User: One glutamate stands out on this target: it sits in a strand, an acid among mostly uncharged neighbours. The target is the PsbP C-terminal domain-containing protein from Rubritalea, possibly one domain of it: MLSNFVILCSLFTSLSGLAFAEQTYQANGFTFQHRDSEKVTVTGDKIKTLRIENADNSLFMVQNYGSSITPEQLLKKMSQSLLKQFEENAIELTHKTASRTLLGESRAGRYILFSRNNIPSESLLFTFKKDGDTICVITQMALQHSKEAERMFATIQKSLSISNK
The binder is a nanobody, and this is the starting sequence: QVQLQESGGGLVQAGGSLRLSCAASGSLSSLNPMGWYRQAPGKEREFVATILSSGTAAYADSVKGRFTISRDNAKNTVYLQMNSLKPEDTAVYYCAVRDFTTGRESVPVDYWGQGTQVTVSS

The two are predicted to dock like this:
């Protein structure tokens, strides 16, 4: 049974703090800041998975695949799996190899633009090594909600720490 | 580098129509998606509409049924047809596009126009 432990640790959670507070999640090898309204779930035994979701169904996801697959192999495998799923569900998509900075370093990834149920959406997928493990980070958002989603992603990304010990 | 030039704003009475245009120029790649955002005085910039290069579009709830986004891929231009305009549609309207840097590794970049004023009088 996974143990979730949440600590409110913000010196800037001020006068209206609880209504707009960022809270610190620190458990299961993940540490990050997020808003009260965002749902945090950690699942998985072999592939430990952190999911953070808001009311608009924007998603920030972190997966730890361990040491048996490289970031490059995982990125290729995940990209192919997503493309297959989209084709099987007749989902319009385009994608492009791209890089972006995450945790202070440039990381290889995929930019995926797709439409499901006529809702234009974006997903970013990238992989990297952290302390010998291969980590996958996925974000997803509907474009009509991009401003709030990007604000959420920036808060998490800025504060994210991953521990394998 | 991508430059965006909006046009078509102005003053119009409630119930009237306007058509905004935004042409992209410079070192262009995908321009996907293209869209429109707006900012009323004292408010945060808000989403209005977006369109994929395929023509698939989405709209803010406040403009559905009244506004239509379209694009001409050959002219690298996005349009916003605004019908049944209301005073609450008064704002600076910004064109925005996503494109990518050139080179060995592409980086997604959002480009914004300088904005065009739309004023709807009662």
The glutamate is the target's E122. What faces it?

Model: The binder's R98, in CDR3, forms salt bridges with target E122 and with E150 on a nearby helix, and it also contacts Y111. Around them, F100 packs on K96 and Y111, while CDR1 and CDR2 lie over L113, P120 and L143. Both the structures and the outcomes discussed here come from a structure prediction model, not from measurement.

User: Step one makes four swaps: N32F in CDR1, A57V in CDR2, and R98H and S106D in CDR3. Does the variant lose affinity for the target?

Model: Yes, a large loss is predicted, and the starting design stays the incumbent. N32 had packed on target L113, R98 had bridged E122 and E150, and S106 had paired backbone to backbone with S99; A57 made only slight contact. The model finds no reliable placement for the variant, so its new contacts can't be read. Losing the firm positive charge of R98 may contribute, but four swaps together leave the cause open.

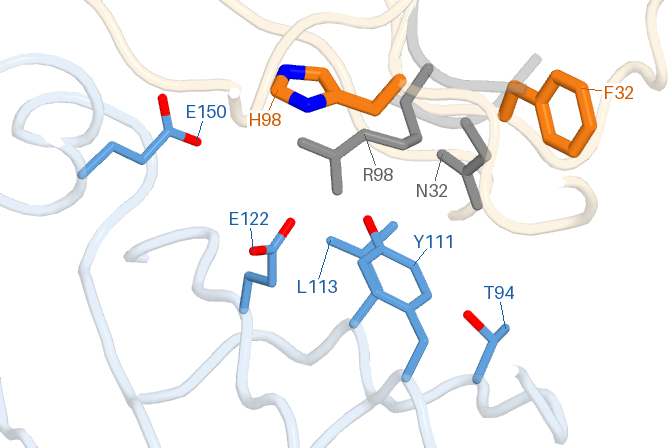
R98H and N32F, old side chains gray and new ones orange, near target residues Y111, L113, E122 and E150 in blue, with the variant laid onto the earlier pose. Here and below, any dashes link polar atoms that lie close in one sampled model; some don't hold up in repeat predictions, and the text doesn't count them.

User: Step two takes the same incumbent and makes P33L in CDR1, S54R in CDR2, and F100L and E105P in CDR3. Would that be a step backward?

Model: Yes, binding is predicted to worsen greatly, so nothing is carried forward. In the incumbent, P33 packs on target L113 and L143, S54 hydrogen-bonds to E92, F100 packs on K96 and Y111, and E105 sits lightly by S99. Again no dependable pose emerges. The contacts can't say which swap matters most.

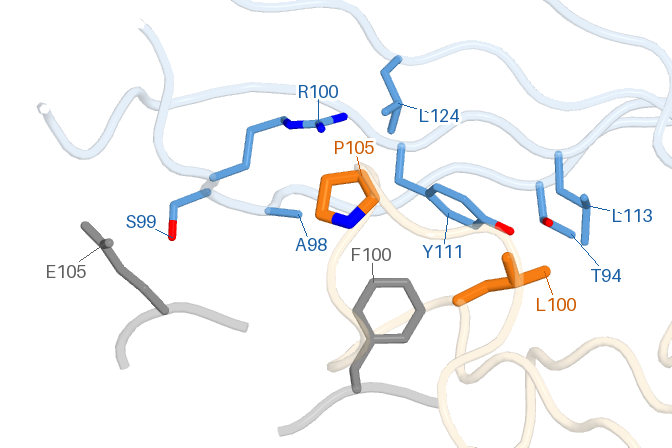
E105P and F100L near target residues S99, R100, Y111 and L113, with the variant laid onto the earlier pose.

User: Step three makes Y59F in CDR2, plus R98Q, F100Y and E105L in CDR3. Would you expect these to destabilise the complex?

Model: Yes, the complex is predicted to be strongly destabilised, and the incumbent stands. Q98 keeps its contacts with target Y111 but loses both salt bridges, as a neutral side chain must. Y100 drops Y111 and touches T94 and K96, L105 moves onto A98, and F59 still only grazes Q144. The whole pose shifts, so the missing charge at 98 is a likely factor, not an isolated one.

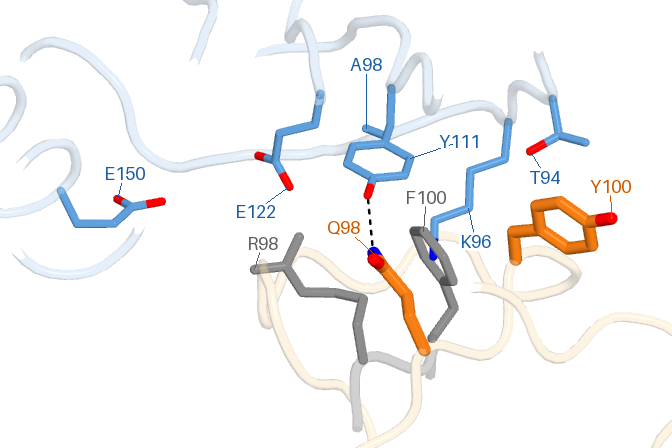
R98Q and F100Y near target residues K96, Y111, E122 and E150.

User: Step four is a single swap in CDR1, N32I. Which way should binding to the target change?

Model: Upward: binding is predicted to improve, and N32I is carried into the new incumbent. The contacts only partly explain it. N32 packed on target L113, whereas I32 shows no lasting contact of its own. Elsewhere, Y37 now packs on K147, T56 on N118 and F100 on T94, while the backbone pairing of S106 with S99 disappears. An apolar side chain may simply suit this greasy neighbourhood better than a polar one.

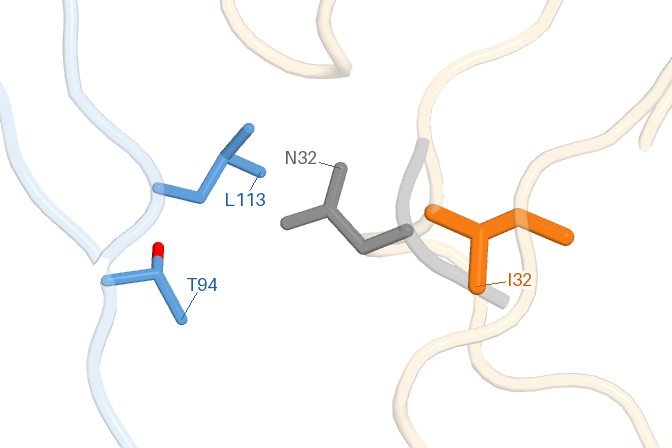
N32I near target residues T94 and L113.

User: On that incumbent, step five makes T56E in CDR2 and R98N, E105S and P108L in CDR3. Does the variant lose affinity?

Model: Yes, a large loss is predicted, and the incumbent is unchanged. T56 had hydrogen-bonded to target E92 and packed on N118 and P120; R98 held E122 and E150; E105 paired with S99 through its backbone; P108 packed on Y111 and L124. No trustworthy pose replaces these. E56 would put a negative charge near E92, and N98 would remove a positive one, so charge is a plausible culprit, though the swaps aren't separated.

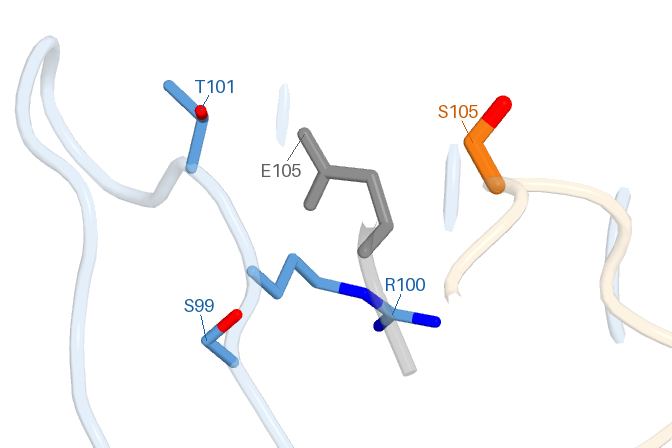
E105S near target residues S99, R100 and T101, with the variant laid onto the earlier pose.

User: Step six makes P33W in CDR1 and S54N, T56L and Y59K in CDR2. Is this a step backward for the binder?

Model: Yes, a big one by prediction, and none of it is kept. W33 holds target L143 but gives up L113. N54 and L56 lose the hydrogen bonds to E92, and L56 also leaves N118 and P120 for a slight touch on S115. K59 loses even the faint contact Y59 had with Q144. I32 does gain packing on Y111 and L113, which evidently doesn't compensate. The weakened CDR2 contacts may be the reason, but W33 can't be excluded.

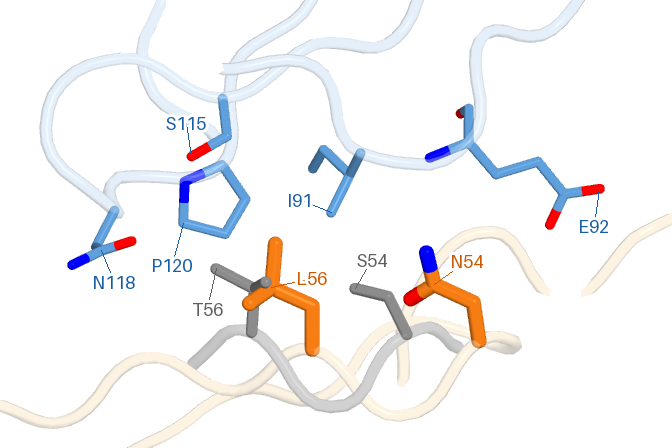
T56L and S54N near target residues E92, S115, N118 and P120.

User: Step seven is I32L alone, trading one apolar CDR1 side chain for another. Would you expect it to destabilise the complex?

Model: No, predicted stability stays about the same, so I32 remains in the incumbent. Neither side chain shows a lasting contact with the target here. The two are equal in size and similarly apolar, which probably explains the tie.

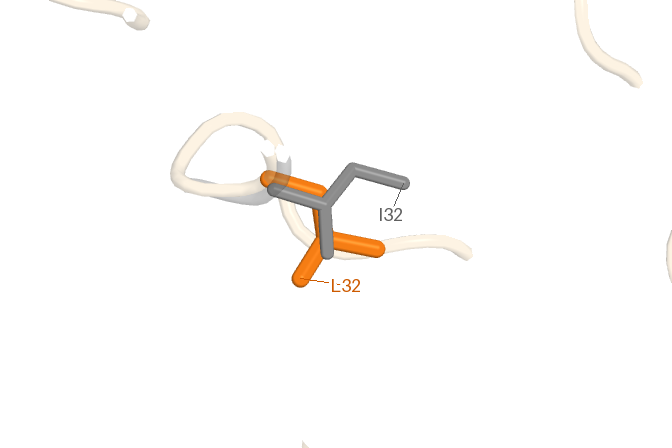
I32L, with no target residue close enough to be drawn.

User: Step eight is P108R, a single swap in CDR3 that brings a second arginine towards the target's acids. What direction does binding take?

Model: Downward: binding is predicted to deteriorate, and P108 stays. R108 does form salt bridges with target E122 and E150 and packs on M141, but the proline's packing on Y111 and L124 is gone. F100 also leaves T94 and L113. Since R98 already supplies positive charge for those acids, a second one probably adds less than the lost apolar contact was worth.

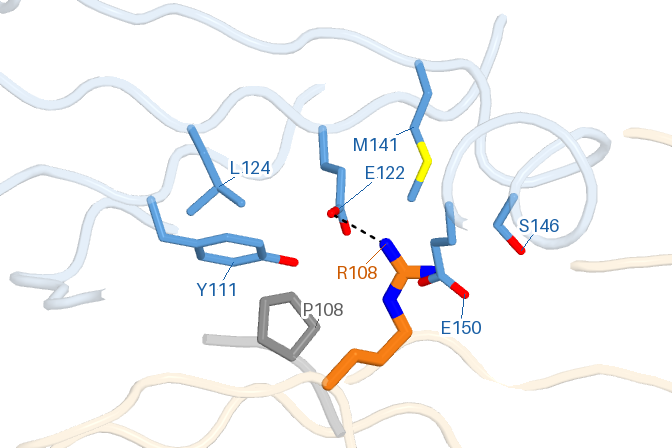
P108R near target residues Y111, E122, L124 and E150.

User: Step nine tests F100Y by itself in CDR3. Does this variant lose affinity?

Model: No, affinity is predicted to be roughly preserved, and the incumbent keeps F100. Y100 still packs on target K96 and Y111 and gains a hydrogen bond to the backbone of T97, but it loses packing on T94 and L113. The new polar contact and the lost apolar ones may roughly cancel.

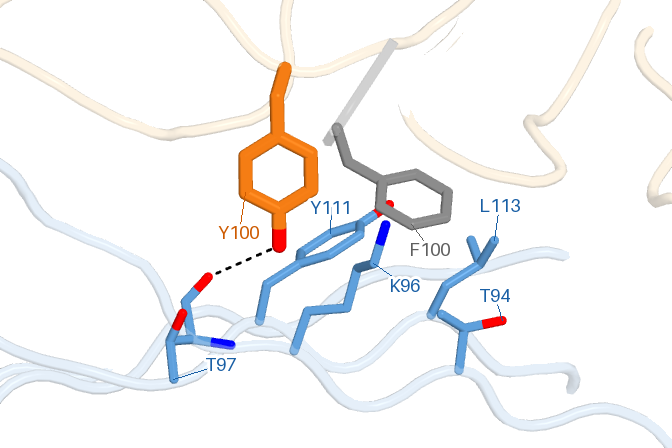
F100Y near target residues K96, T97, Y111 and L113.

User: Step ten makes T56L and A57D in CDR2 with E105L and P108R in CDR3. Would this be a step backward?

Model: Yes, binding is predicted to worsen, and the incumbent stands. L56 packs on target I91, N118 and P120 but loses the hydrogen bond to E92. D57 makes the same slight contacts as A57. L105 gives up the backbone bonds to S99, and R108 gains E122 and E150 while losing L124. P108R was also predicted to be worse alone, so it probably contributes here; the other three remain unseparated.

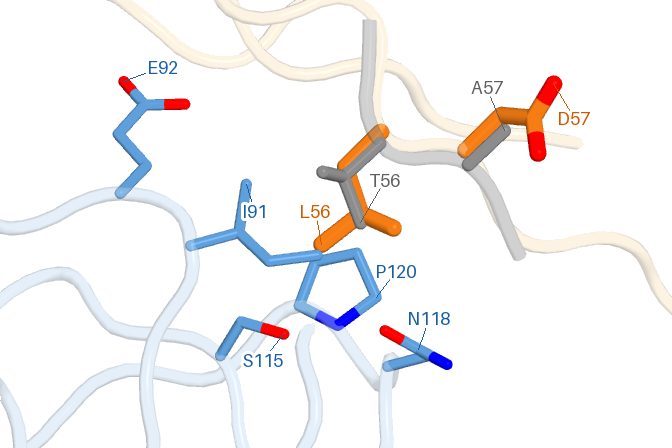
T56L and A57D near target residues I91, E92, N118 and P120.

User: Step eleven is one swap at the CDR3 arginine, R98W. Is the complex likely to be destabilised?

Model: Yes, strongly, according to the prediction, and R98 stays. The incumbent's R98 bridges target E122 and E150. For W98 there is no pose worth reading. Tryptophan is large and uncharged, so it can't answer those two acids, and this time no other swap shares the blame.

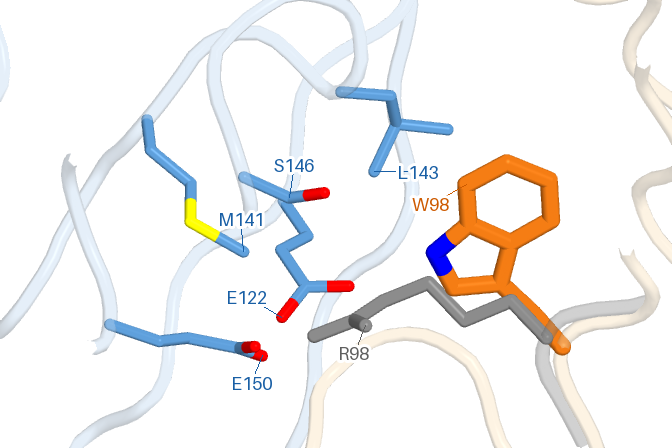
R98W near target residues E122, M141, L143 and E150, with the variant laid onto the earlier pose.

User: Step twelve enlarges four side chains: L52F, A57F and A58Y in CDR2, and V107Y in CDR3. Which way does binding go?

Model: Downward, by a large predicted margin, so none is adopted. The binder shifts on the target. F52 swaps P120 for I91, F57 loses its slight contacts, and Y58 leaves P120 for N89 and S115. Y107 keeps R100 and reaches E150 and Q157 but drops L124. The added bulk may not fit the original pose, though no single swap can be named.

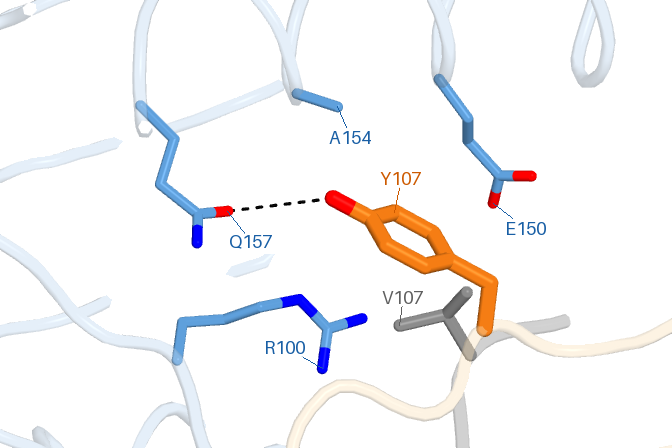
V107Y near target residues R100, E150, A154 and Q157, with the old binder laid onto the new pose.

User: Step thirteen makes four CDR3 swaps: F100Y, S106R, P108I and D110E. Does the variant lose affinity?

Model: Yes, a loss is predicted, and the incumbent remains. That isn't obvious from the contacts. Y100 keeps target K96 and Y111, R106 gains hydrogen bonds to T97 and S99, and I108 still packs on Y111 and L124. E110 forms a salt bridge with K147 but, like D110, is an acid close to E150. F100Y was neutral alone, so the cost probably lies in the other swaps or their combination.

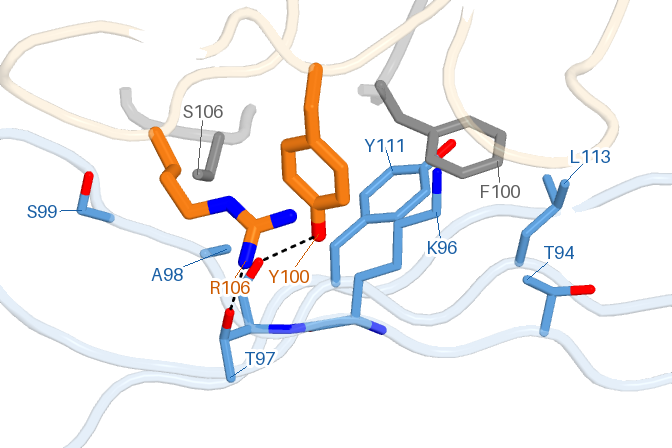
F100Y and S106R near target residues K96, T97, S99 and Y111.

User: Step fourteen returns to R98H, now as the only swap. Would it be a step backward?

Model: Yes, a large one by prediction, and R98 is retained. The salt bridges to target E122 and E150 are what the incumbent stands to lose, and the model offers no reliable pose for H98. Histidine is smaller and usually mostly neutral near physiological pH, so it is probably a poor substitute for arginine's lasting charge.

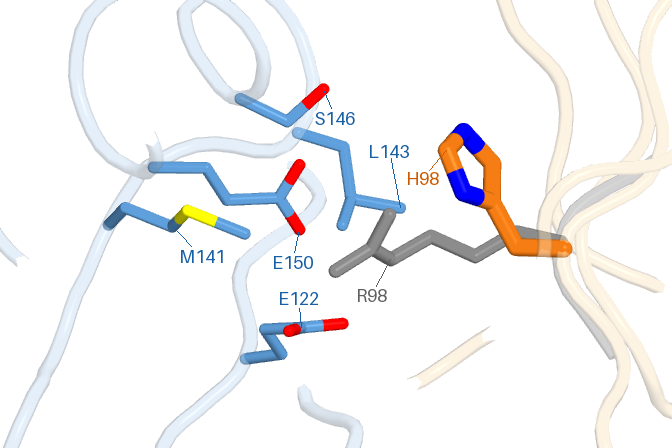
R98H near target residues E122, M141, S146 and E150, with the variant laid onto the earlier pose.

User: Step fifteen combines P33A in CDR1, T56I in CDR2, and S106R and D110Y in CDR3. Would you expect the complex to be destabilised?

Model: No, it is predicted to be stabilised, and all four swaps join N32I in the new incumbent. A33 touches target L143 only lightly. I56 trades E92 and N118 for L93, keeping P120. R106 bonds to the backbone of T97, packs on A98 and pairs with S99 through its own backbone. Y110 contacts S146, and the acid near E150 is gone, which may ease repulsion. I32 now packs on Y111 and L113. No single swap can claim the gain.

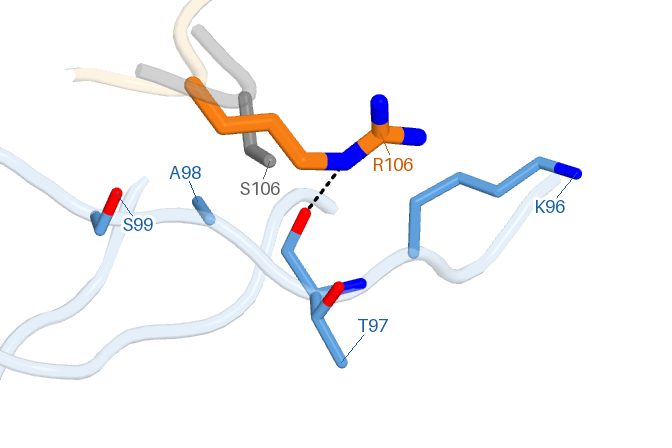
S106R near target residues K96, T97, A98 and S99.

User: Step sixteen makes I32L in CDR1 and D99L, F100L and R104P in CDR3. What direction would binding take?

Model: No clear change is predicted, so the incumbent stays. L32 keeps target Y111 but loses L113, and L100 still packs on K96 and Y111. L99, like D99, has no lasting contact. P104 loses the backbone bond to S99, and Y110 lets go of S146. R106 adds a bond to T97, so small gains and losses may balance.

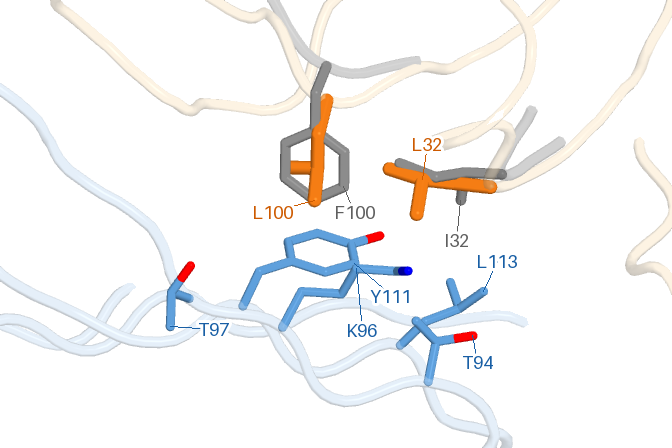
F100L and I32L near target residues K96, T97, Y111 and L113.

User: Which design finishes on top?

Model: The step-fifteen incumbent, carrying N32I, P33A, T56I, S106R and D110Y, is predicted to bind far better than the start: QVQLQESGGGLVQAGGSLRLSCAASGSLSSLIAMGWYRQAPGKEREFVATILSSGIAAYADSVKGRFTISRDNAKNTVYLQMNSLKPEDTAVYYCAVRDFTTGRERVPVYYWGQGTQVTVSS

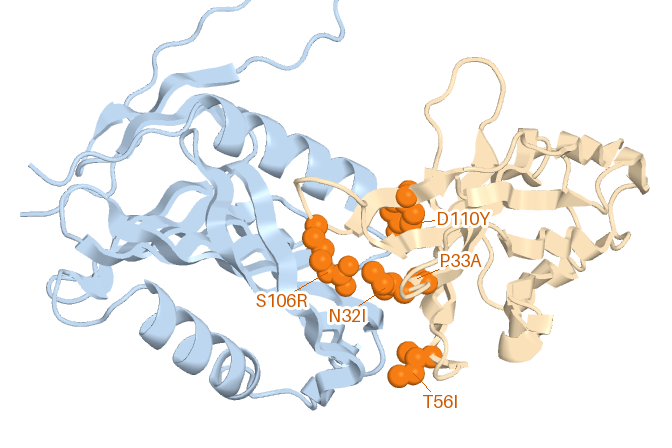
The whole final complex, target pale blue and binder pale orange, with side chains that differ from the start as orange spheres.

User: So what does this target want from a binder?

Model: The predictions favor, above all, a lasting positive charge at 98 to meet target E122 and E150. H and W each cost a great deal alone, and Q and N appeared only in combinations that failed badly.

Beside it, they favor a compact apolar residue at 108 against Y111 and L124. P serves, while R is worse even alone; I kept the packing, but in a losing combination. Position 100 wants an apolar or aromatic side chain over K96 and Y111. Y is neutral alone, and L was tolerated in one combination, though not in another.

At 32, I is favored over N, and L does about as well; F was tried only in a failed group. A33, I56, R106 and Y110 arrived together, so their separate worth is unknown, and R106 also appeared in a losing set.

What to avoid is replacing R98, or trading P108's packing for more charge. More tentatively, avoid acids near E92 or E150, extra bulk at 52, 57, 58 and 107, and changes at E105, whose replacements all came in losing groups. Whether any of these designs truly binds remains unknown.